# Reading substitutions in a minibinder for a PNKP phosphatase domain protein

The target is a polynucleotide kinase PNKP phosphatase domain-containing protein from Actinomycetes.

Target sequence: MTDAVIADLDGTLVDVSSILHHVTGDERDFAAFHSASRDCPPRPEVVEAVRAAHEQGRAVLVVTSREFVWRDLTLDWLQEHDVPYDQLVMRIVGDYRPDHVVKAEMLDQLEKDGYRVVEAWEDAEDIADLWCSRGIDVHVVG

Starting binder sequence: SMNLTPKEEEELIKKLVPIIKEVLKEFGGEVLGFISDRMYNAIAKKAGYSDISTKVITKAIERIHQ

This is the structural model for those sequences.
């Protein structure tokens, strides 16, 4: 078992406040949102916390509802901002289930992979509730 | 790093479909909801590559979903 932390991407590691208009309301454009996220700044407090956890020997697991089609953009962003990570876990195209269902399955698989998740950073309240219900010390961002 | 013609890309996509299904069933059961770096690396290894472009993997996953 390896002690690990979870960090969410959009709204947690990435400050997406300037581009939320693409995905709020009835006319949602996720392609525009994800394309624009390339230029979004990090949330420094989250990135610093994740770096500290990694330096102390914890695995860093980036667990996001962002679809796998955006992987290259995501890897570029993480590299540009020097975010250390051991796993990137992404939703696949065509899975329309609620985020909390998919993220629960992601955690189940990560636990089977040998990670013991002790801490998480998350901006969505329903996902933070999920992590808390699993015994994870969650930090709600935002 | 992959310079494939459209025909070569299509052949790789066809090859990847059963490999992806096998890996996802091994890791997550019948329905694929996510892909981790560990799953990605397993797919690439089974296909005989050190790396497969995200675009090609995405197209193969889309093929699985119709």
């Amino acid at each position: 078992m390896t002690d690990a932390v979870i960090a969410d991407l959009d709204g947690t590691l990435v400050d997406v406040s300037s581009i939320l208009h693409h995905v709020t309301g009835d006319e949602r454009d996720f392609a525009a949102f994800h394309s624009a996220s390339r230029d979004c700044p990090p949330r420094p407090e989250v990135v610093e916390a994740v770096r500290a956890a990694h330096e102390q020997g914890r695995a860093v697991l980036v667990v996001t509802s962002r679809e796998f089609v955006w992987r290259d953009l995501t890897l570029d962003w993480l590299q540009e901002h020097d975010v250390p990570y051991d796993q990137l876990v992404m939703r696949i195209v065509g899975d329309y289930r609620p985020d909390h269902v998919v993220k629960a399955e992601m955690l189940d698989q990560l636990e089977k992979d040998g990670y013991r998740v002790v801490e998480a950073w998350e901006d969505a309240e329903d996902i933070a509730d999920l992590w808390c219900s699993r015994g994870i010390d969650v930090h709600v961002v935002g | 790093s992959m310079n494939l013609t459209p025909k070569e890309e299509e052949e790789l996509i066809k090859k990847l479909v059963p490999i992806i299904k096998e890996v996802l069933k091994e890791f997550g059961g019948e329905v694929l909801g996510f892909i981790s770096d560990r799953m990605y690396n397993a797919i690439a290894k089974k296909a005989g590559y050190s790396d497969i472009s995200t675009k090609v993997i995405t197209k193969a996953i889309e093929r699985i979903h119709q």

All structures and outcomes here come from comparing computer predictions, and none has been measured.

## Step 1. Isoleucine 57 to threonine

How would you describe the impact of changing the binder's isoleucine 57 to threonine on predicted binding?

Result: Negligible, most likely. From the binder's third helix, either side chain rests against target Phe68, so a smaller, more polar residue appears sufficient. The starting design remains the parent, the best design so far and the basis for the next substitution.

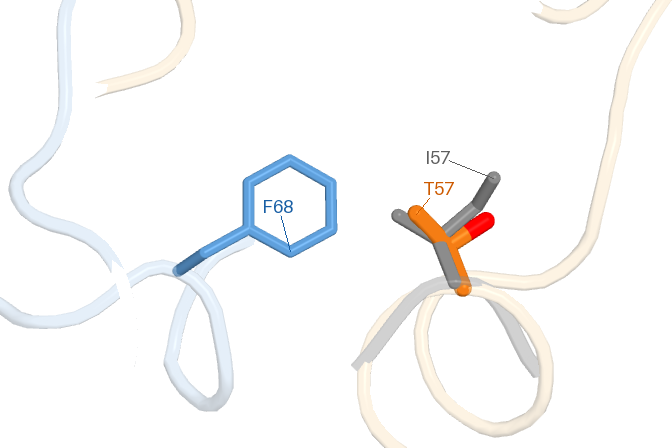
Isoleucine 57 to threonine beside target Phe68, with the old side chain gray, the new one orange and the target residue blue. These views use one predicted model apiece and draw its polar contacts as dashes; a bond that most other predictions lack is treated as absent in the text.

## Step 2. Leucine 32 to valine

Does changing leucine 32 to valine tend to improve or spoil modelled binding?

Result: It seems to do neither. Leucine in this binder loop lies against target Ile92, while the shorter valine only grazes it, which suggests that this contact contributes little. The parent stays.

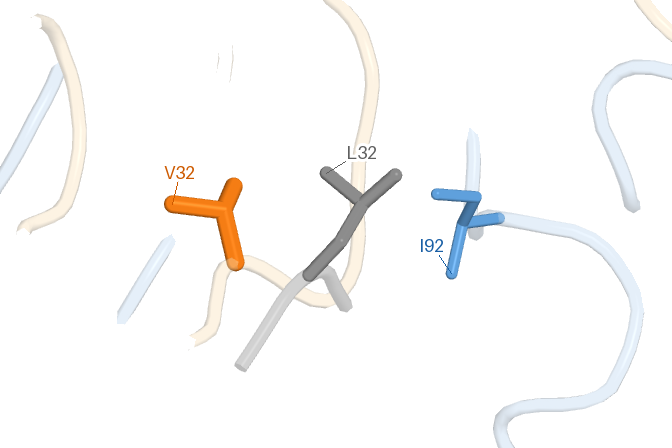
Leucine 32 to valine, with target Ile92.

## Step 3. Serine 36 to aspartate

A colleague expects serine 36 to aspartate to weaken binding. Do the predictions agree?

Result: Yes, predicted binding is far weaker. Both residues contact target Val89 from the binder's strand, but aspartate brings a negative charge near target Asp113, making repulsion a likely cause. Binder Arg38 also loses its backbone hydrogen bond to target Gln87, and binder Met39 leaves target Gln109. Contacts gained elsewhere do not compensate, and the parent is kept.

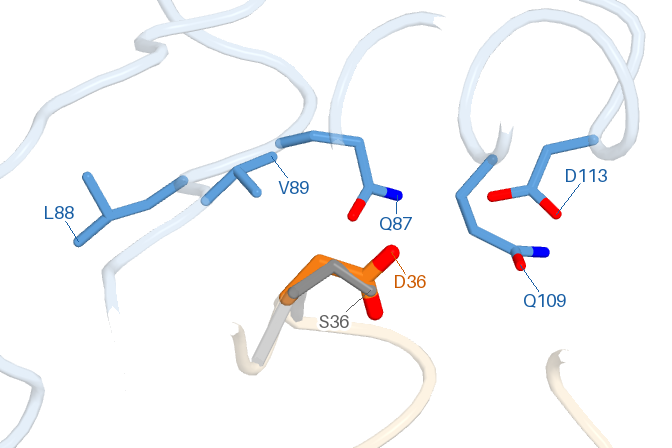
Serine 36 to aspartate, with target Gln87, Val89, Gln109 and Asp113.

## Step 4. Threonine 54 to serine

What impact would you expect threonine 54 to serine to have on binding?

Result: Positive, the predictions suggest. In the binder's third helix, threonine touches target Phe68 and Val69 and hydrogen-bonds to Asp72. Serine keeps these contacts, reaches target Arg71 and adds backbone-mediated hydrogen bonds with Val69 and Asp72. Shedding a methyl group while keeping the hydroxyl may let the helix settle closer. Ser54 is carried forward.

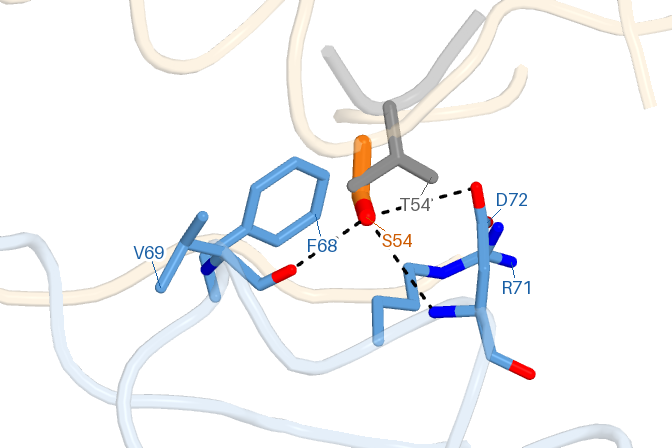
Threonine 54 to serine, with target Phe68, Val69, Arg71 and Asp72.

## Step 5. Tyrosine 40 to alanine

Is tyrosine 40 to alanine predicted to improve binding or spoil it?

Result: It is predicted to spoil it badly. Tyrosine in the binder's second helix lies against target Arg71, whereas alanine touches target Phe68 instead. Aromatic rings pair well with arginine's flat, charged end, and a methyl group probably cannot replace that interaction. The parent keeps Tyr40.

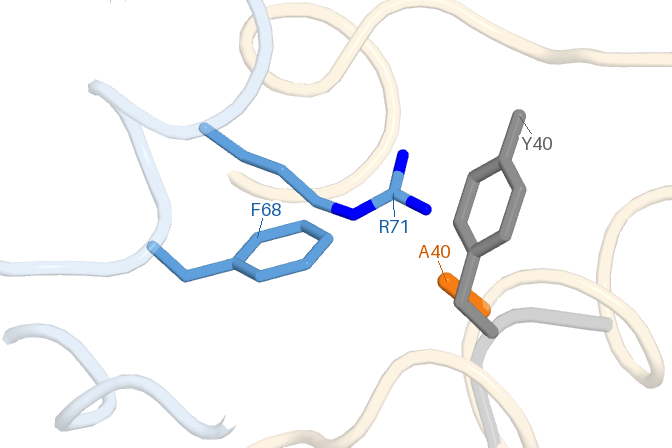
Tyrosine 40 to alanine, with target Phe68 and Arg71.

## Step 6. Isoleucine 35 to phenylalanine

Is it true that isoleucine 35 to phenylalanine gives poorer predicted binding than the parent?

Result: Yes, much poorer. Both strand residues contact target Phe68 and Ile92 and share a backbone hydrogen bond with target Met90. Binder Ser36 loses target Val89, while the third helix gains contacts with target Val69 and Val93. The bulky ring may shift how the binder sits, though the contacts do not clearly explain so large a drop. Ile35 stays.

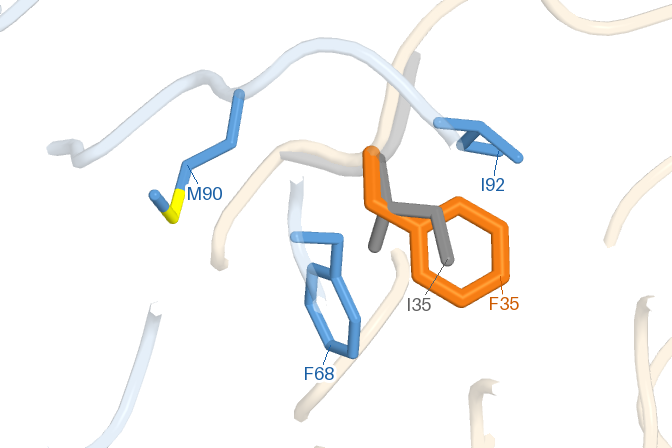
Isoleucine 35 to phenylalanine, with target Phe68, Met90 and Ile92.

## Step 7. Threonine 58 to isoleucine

How would you describe the effect of threonine 58 to isoleucine on modelled binding?

Result: Negative, most likely. Threonine touches target Val69, and isoleucine reaches Phe68 as well. One helical turn away, however, binder Ser54 loses its contact with target Arg71 and part of its hydrogen bonding to Asp72. The added hydrophobic contact seems to come at the neighbour's expense, and the parent is unchanged.

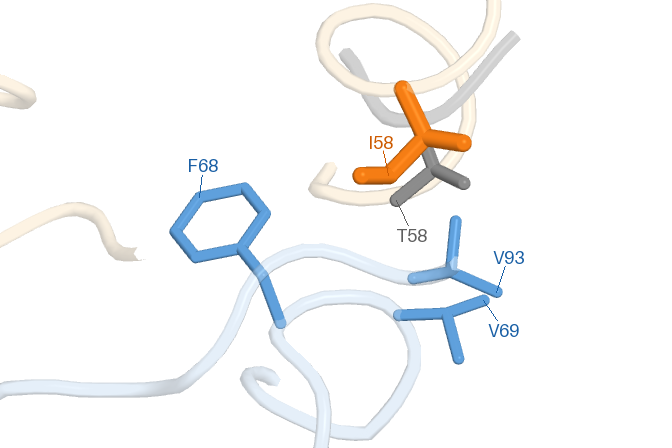
Threonine 58 to isoleucine, with target Phe68, Val69 and Val93.

## Step 8. Serine 36 to threonine

Does serine 36 to threonine tend to help or harm predicted binding?

Result: Apparently neither. Threonine preserves the strand's contact with target Val89, and binder Tyr40 picks up target Phe68. Unlike aspartate, threonine is uncharged, which may explain why it is tolerated near target Asp113. The parent retains serine.

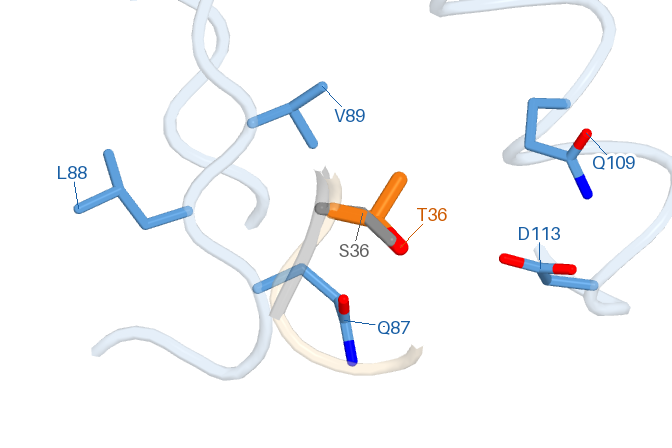
Serine 36 to threonine, with target Gln87, Leu88, Val89 and Asp113.

## Step 9. Phenylalanine 34 to tyrosine

Your colleague thinks phenylalanine 34 to tyrosine lowers predicted affinity. Does it?

Result: Yes, predicted affinity falls. Either ring extends from the binder's strand to target Val89, Glu105, Met106 and Gln109, and tyrosine adds a hydrogen bond to Gln109. That bond may not repay the cost of fitting a hydroxyl into a partly hydrophobic site. Phe34 stays.

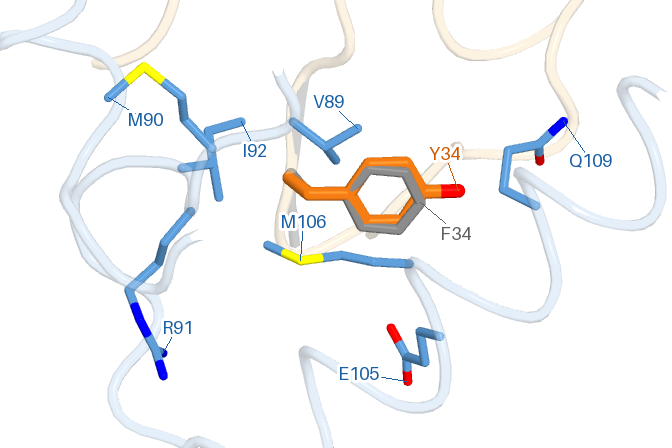
Phenylalanine 34 to tyrosine, with target residues including Val89, Glu105, Met106 and Gln109.

## Step 10. Leucine 32 to arginine

What is the likely impact of leucine 32 to arginine on computed binding?

Result: Positive, most likely. In this parent, the loop leucine only brushes target Ile92. Arginine lies against target Arg97 despite their like charges, and the backbone of binder Gly33 gains a hydrogen bond to target Asp95. That bond, or a positive charge near acidic target residues, may outweigh the repulsion. Arg32 joins the parent.

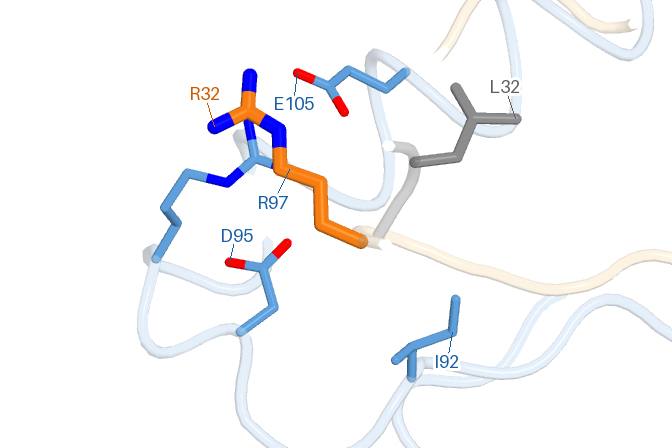
Leucine 32 to arginine, with target Ile92, Asp95, Arg97 and Glu105.

## Step 11. Methionine 39 to tyrosine

Would you expect methionine 39 to tyrosine to improve or spoil binding?

Result: It tends to spoil modelled binding, by a wide margin. Both residues meet target Gln109 from the second helix, and tyrosine adds a hydrogen bond to it. Elsewhere, binder Arg32 parts from target Arg97, and binder Ser54 loses its bond to the backbone of target Asp72. A rigid ring may disturb a fit that flexible methionine allows. The parent stands.

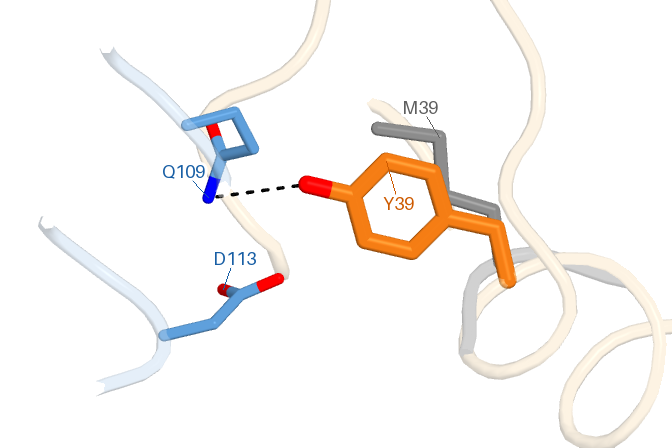
Methionine 39 to tyrosine, with target Gln109 and Asp113.

## Step 12. Phenylalanine 34 to tryptophan

Is the phenylalanine 34 to tryptophan variant predicted to bind more poorly than the parent?

Result: Yes, it is. Tryptophan meets the same target residues, Val89, Glu105, Met106 and Gln109, but packing is lost between binder Arg32 and target Arg97, and between binder Met39 and target Gln109. Together with the tyrosine result, this suggests a site sized for phenylalanine, which is retained.

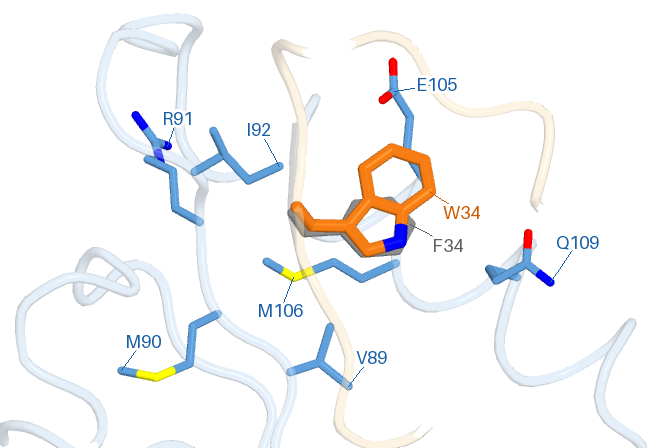
Phenylalanine 34 to tryptophan, with target residues including Val89, Glu105, Met106 and Gln109.

## Step 13. Aspartate 51 to tyrosine

How would you judge the impact of aspartate 51 to tyrosine on predicted binding?

Result: Most likely positive. Aspartate in this binder loop has no lasting contact with the target, whereas tyrosine leans on target Asp72 and hydrogen-bonds to it. A longer, neutral hydrogen-bond donor plausibly suits that acidic partner better. Binder Arg32 also gains contact with target Asp95. Tyr51 is carried forward.

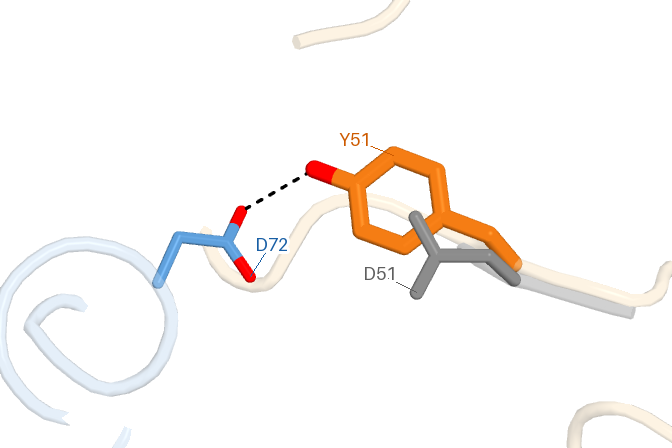
Aspartate 51 to tyrosine, with target Asp72.

## Step 14. Aspartate 37 to valine

Does aspartate 37 to valine tend to strengthen or weaken modelled binding?

Result: It is predicted to weaken it greatly. From the second helix, aspartate forms a salt bridge with target Arg71 and hydrogen bonds with target Gln87 and Leu88. Valine still touches the latter pair, but of those polar links only the backbone pairing with Leu88 survives. Binder Arg38 also loses its bond to Gln87. The carboxylate probably anchors this network, and Asp37 stays.

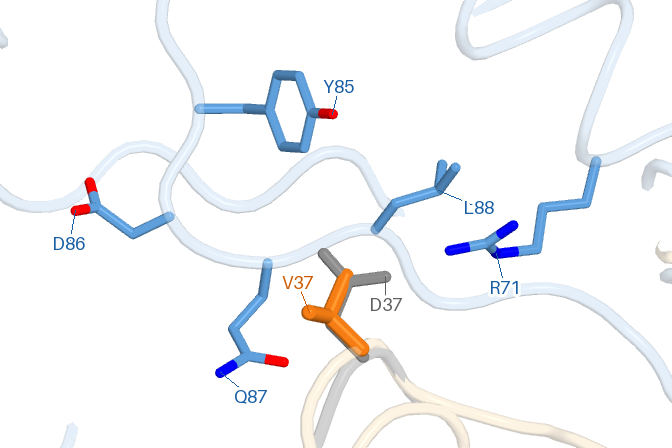
Aspartate 37 to valine, with target residues including Arg71, Gln87 and Leu88.

## Step 15. Arginine 32 to lysine

A colleague expects arginine 32 to lysine to bind more poorly than the parent. What is your opinion?

Result: Predicted binding is in fact comparable. Arginine lies against target Asp95 and Arg97, while lysine only skims target Ile92 and Glu105. Arginine's particular contacts thus seem dispensable, and the shared positive charge may matter more. The parent keeps arginine.

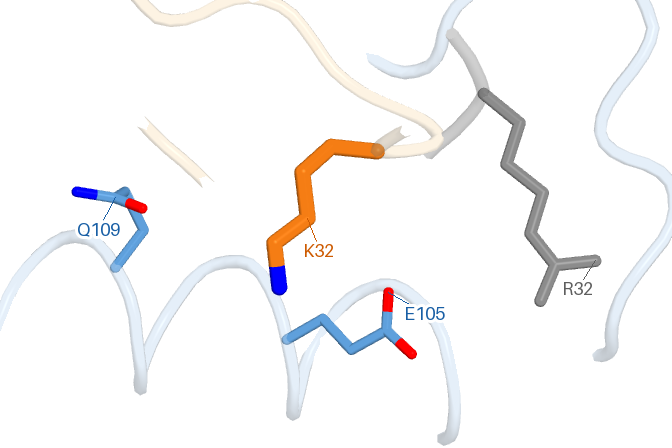
Arginine 32 to lysine, with the old binder overlaid on the new pose beside target Glu105 and Gln109.

## Step 16. Arginine 38 to lysine

What impact does arginine 38 to lysine have on computed binding?

Result: Probably negligible. Lysine gives up arginine's close packing against target Asp113, but keeps the salt bridge to it and the backbone hydrogen bond to target Gln87. Charge appears to be the main requirement at this second-helix position. The parent is unchanged.

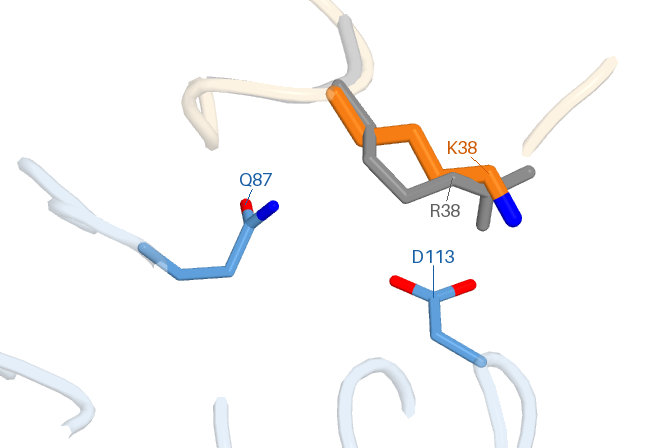
Arginine 38 to lysine, with target Gln87 and Asp113.

## Step 17. Lysine 55 to methionine

Could you say whether lysine 55 to methionine improves or spoils predicted binding?

Result: It seems to do neither. Lysine in the third helix hardly reaches target Val69, while methionine settles against it. The hydrophobic pairing is chemically reasonable, but binder Arg32 also loses contact with target Asp95, and no net benefit emerges. Lys55 stays.

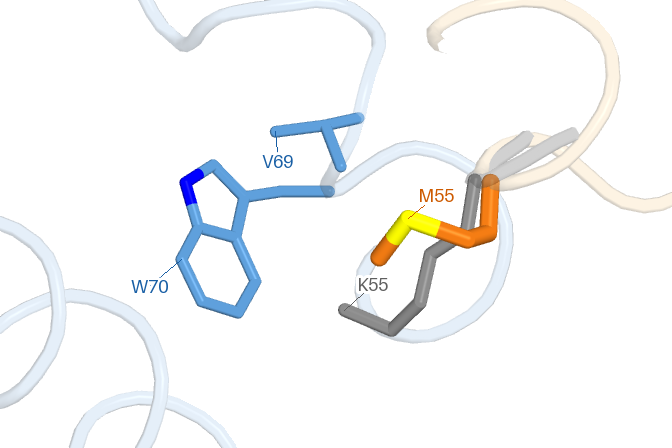
Lysine 55 to methionine, with target Val69 and Trp70.

## Step 18. Tyrosine 40 to lysine

Is it true that tyrosine 40 to lysine makes modelled binding poorer?

Result: Yes, far poorer. Lysine touches target Arg71, as tyrosine does, and Phe68 too, but it replaces the ring with a positive charge that probably repels the arginine. Binder Tyr51 and Ser54 also lose packing against target Asp72 and Val69, respectively. The parent keeps Tyr40.

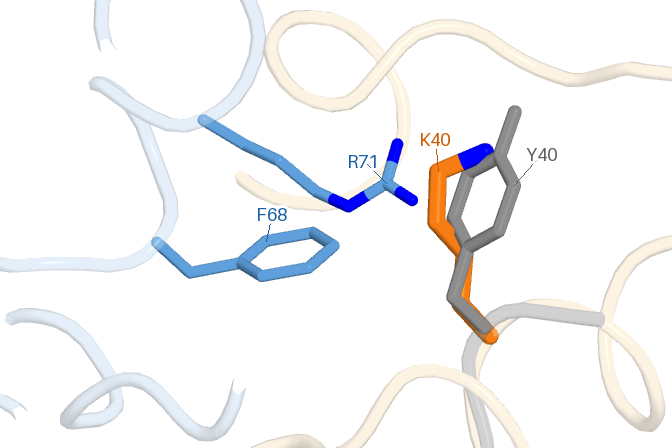
Tyrosine 40 to lysine, with target Phe68 and Arg71.

## Step 19. Glycine 29 to leucine

How would you describe the impact of glycine 29 to leucine on predicted binding?

Result: Positive, most likely. The loop glycine makes no consistent target contact, and leucine only grazes target Gln109. Binder Phe27 and Arg32 even lose packing against target Gln109 and Asp95, respectively. The contacts do not explain the gain, although replacing glycine might stiffen the loop. Leu29 is carried forward.

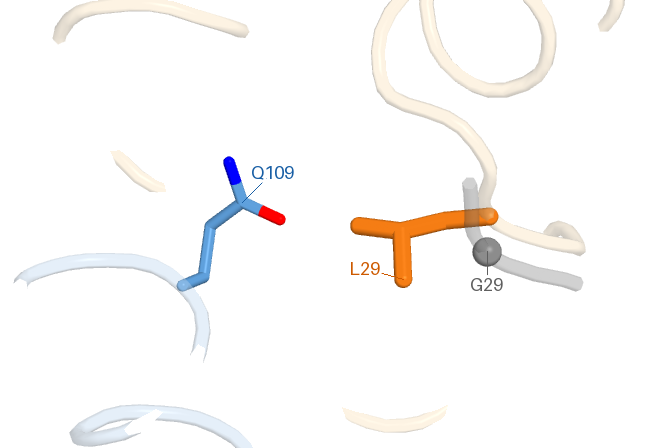
Glycine 29 to leucine, with target Gln109.

## The resulting design

The best design of the series combines glycine 29 to leucine, leucine 32 to arginine, aspartate 51 to tyrosine and threonine 54 to serine. It ranks far above the start, and its interface is predicted with confidence. In this model, binder Arg32 also forms a salt bridge with target Asp95.

Final binder sequence: SMNLTPKEEEELIKKLVPIIKEVLKEFGLEVRGFISDRMYNAIAKKAGYSYISSKVITKAIERIHQ

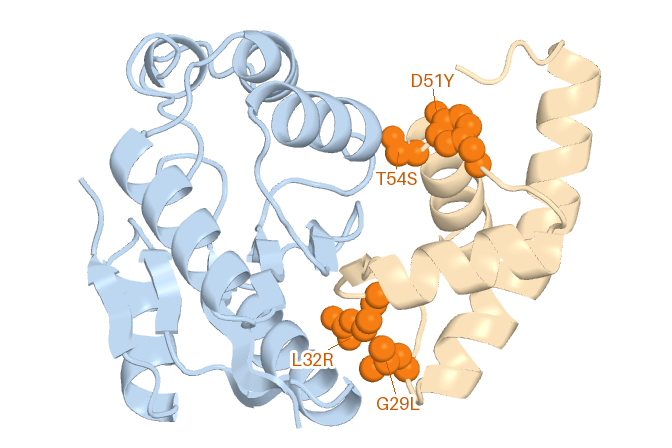
The whole final complex, with the target pale blue, the binder pale orange and side chains that differ from the start as orange spheres.

## What this target wants from a binder

The predictions favor a binder whose backbone at Gly33, Ile35 and Asp37 pairs with target Ile92, Met90 and Leu88. Along this stretch, they prefer phenylalanine to larger rings at binder position 34, isoleucine to phenylalanine at 35, and a small, neutral serine or threonine at 36.

In the binder's second helix, they favor aspartate at 37 and tyrosine at 40 against target Arg71, a positive charge at 38 for target Asp113, and flexible methionine at 39. Around target Val69 and Asp72, they favor hydroxyl-bearing binder residues: Tyr51, Ser54 and Thr58. The loop before the binder's strand does best with leucine at 29 and arginine or lysine at 32, while positions 55 and 57 tolerate the substitutions tried.

The predictions argue against a negative charge at binder position 36, a positive charge or tiny side chain at 40, loss of the carboxylate at 37, and extra bulk at 34, 35, 39 or 58. An added hydrogen bond or hydrophobic contact does not ensure better predicted binding, so check what happens to the rest of the interface.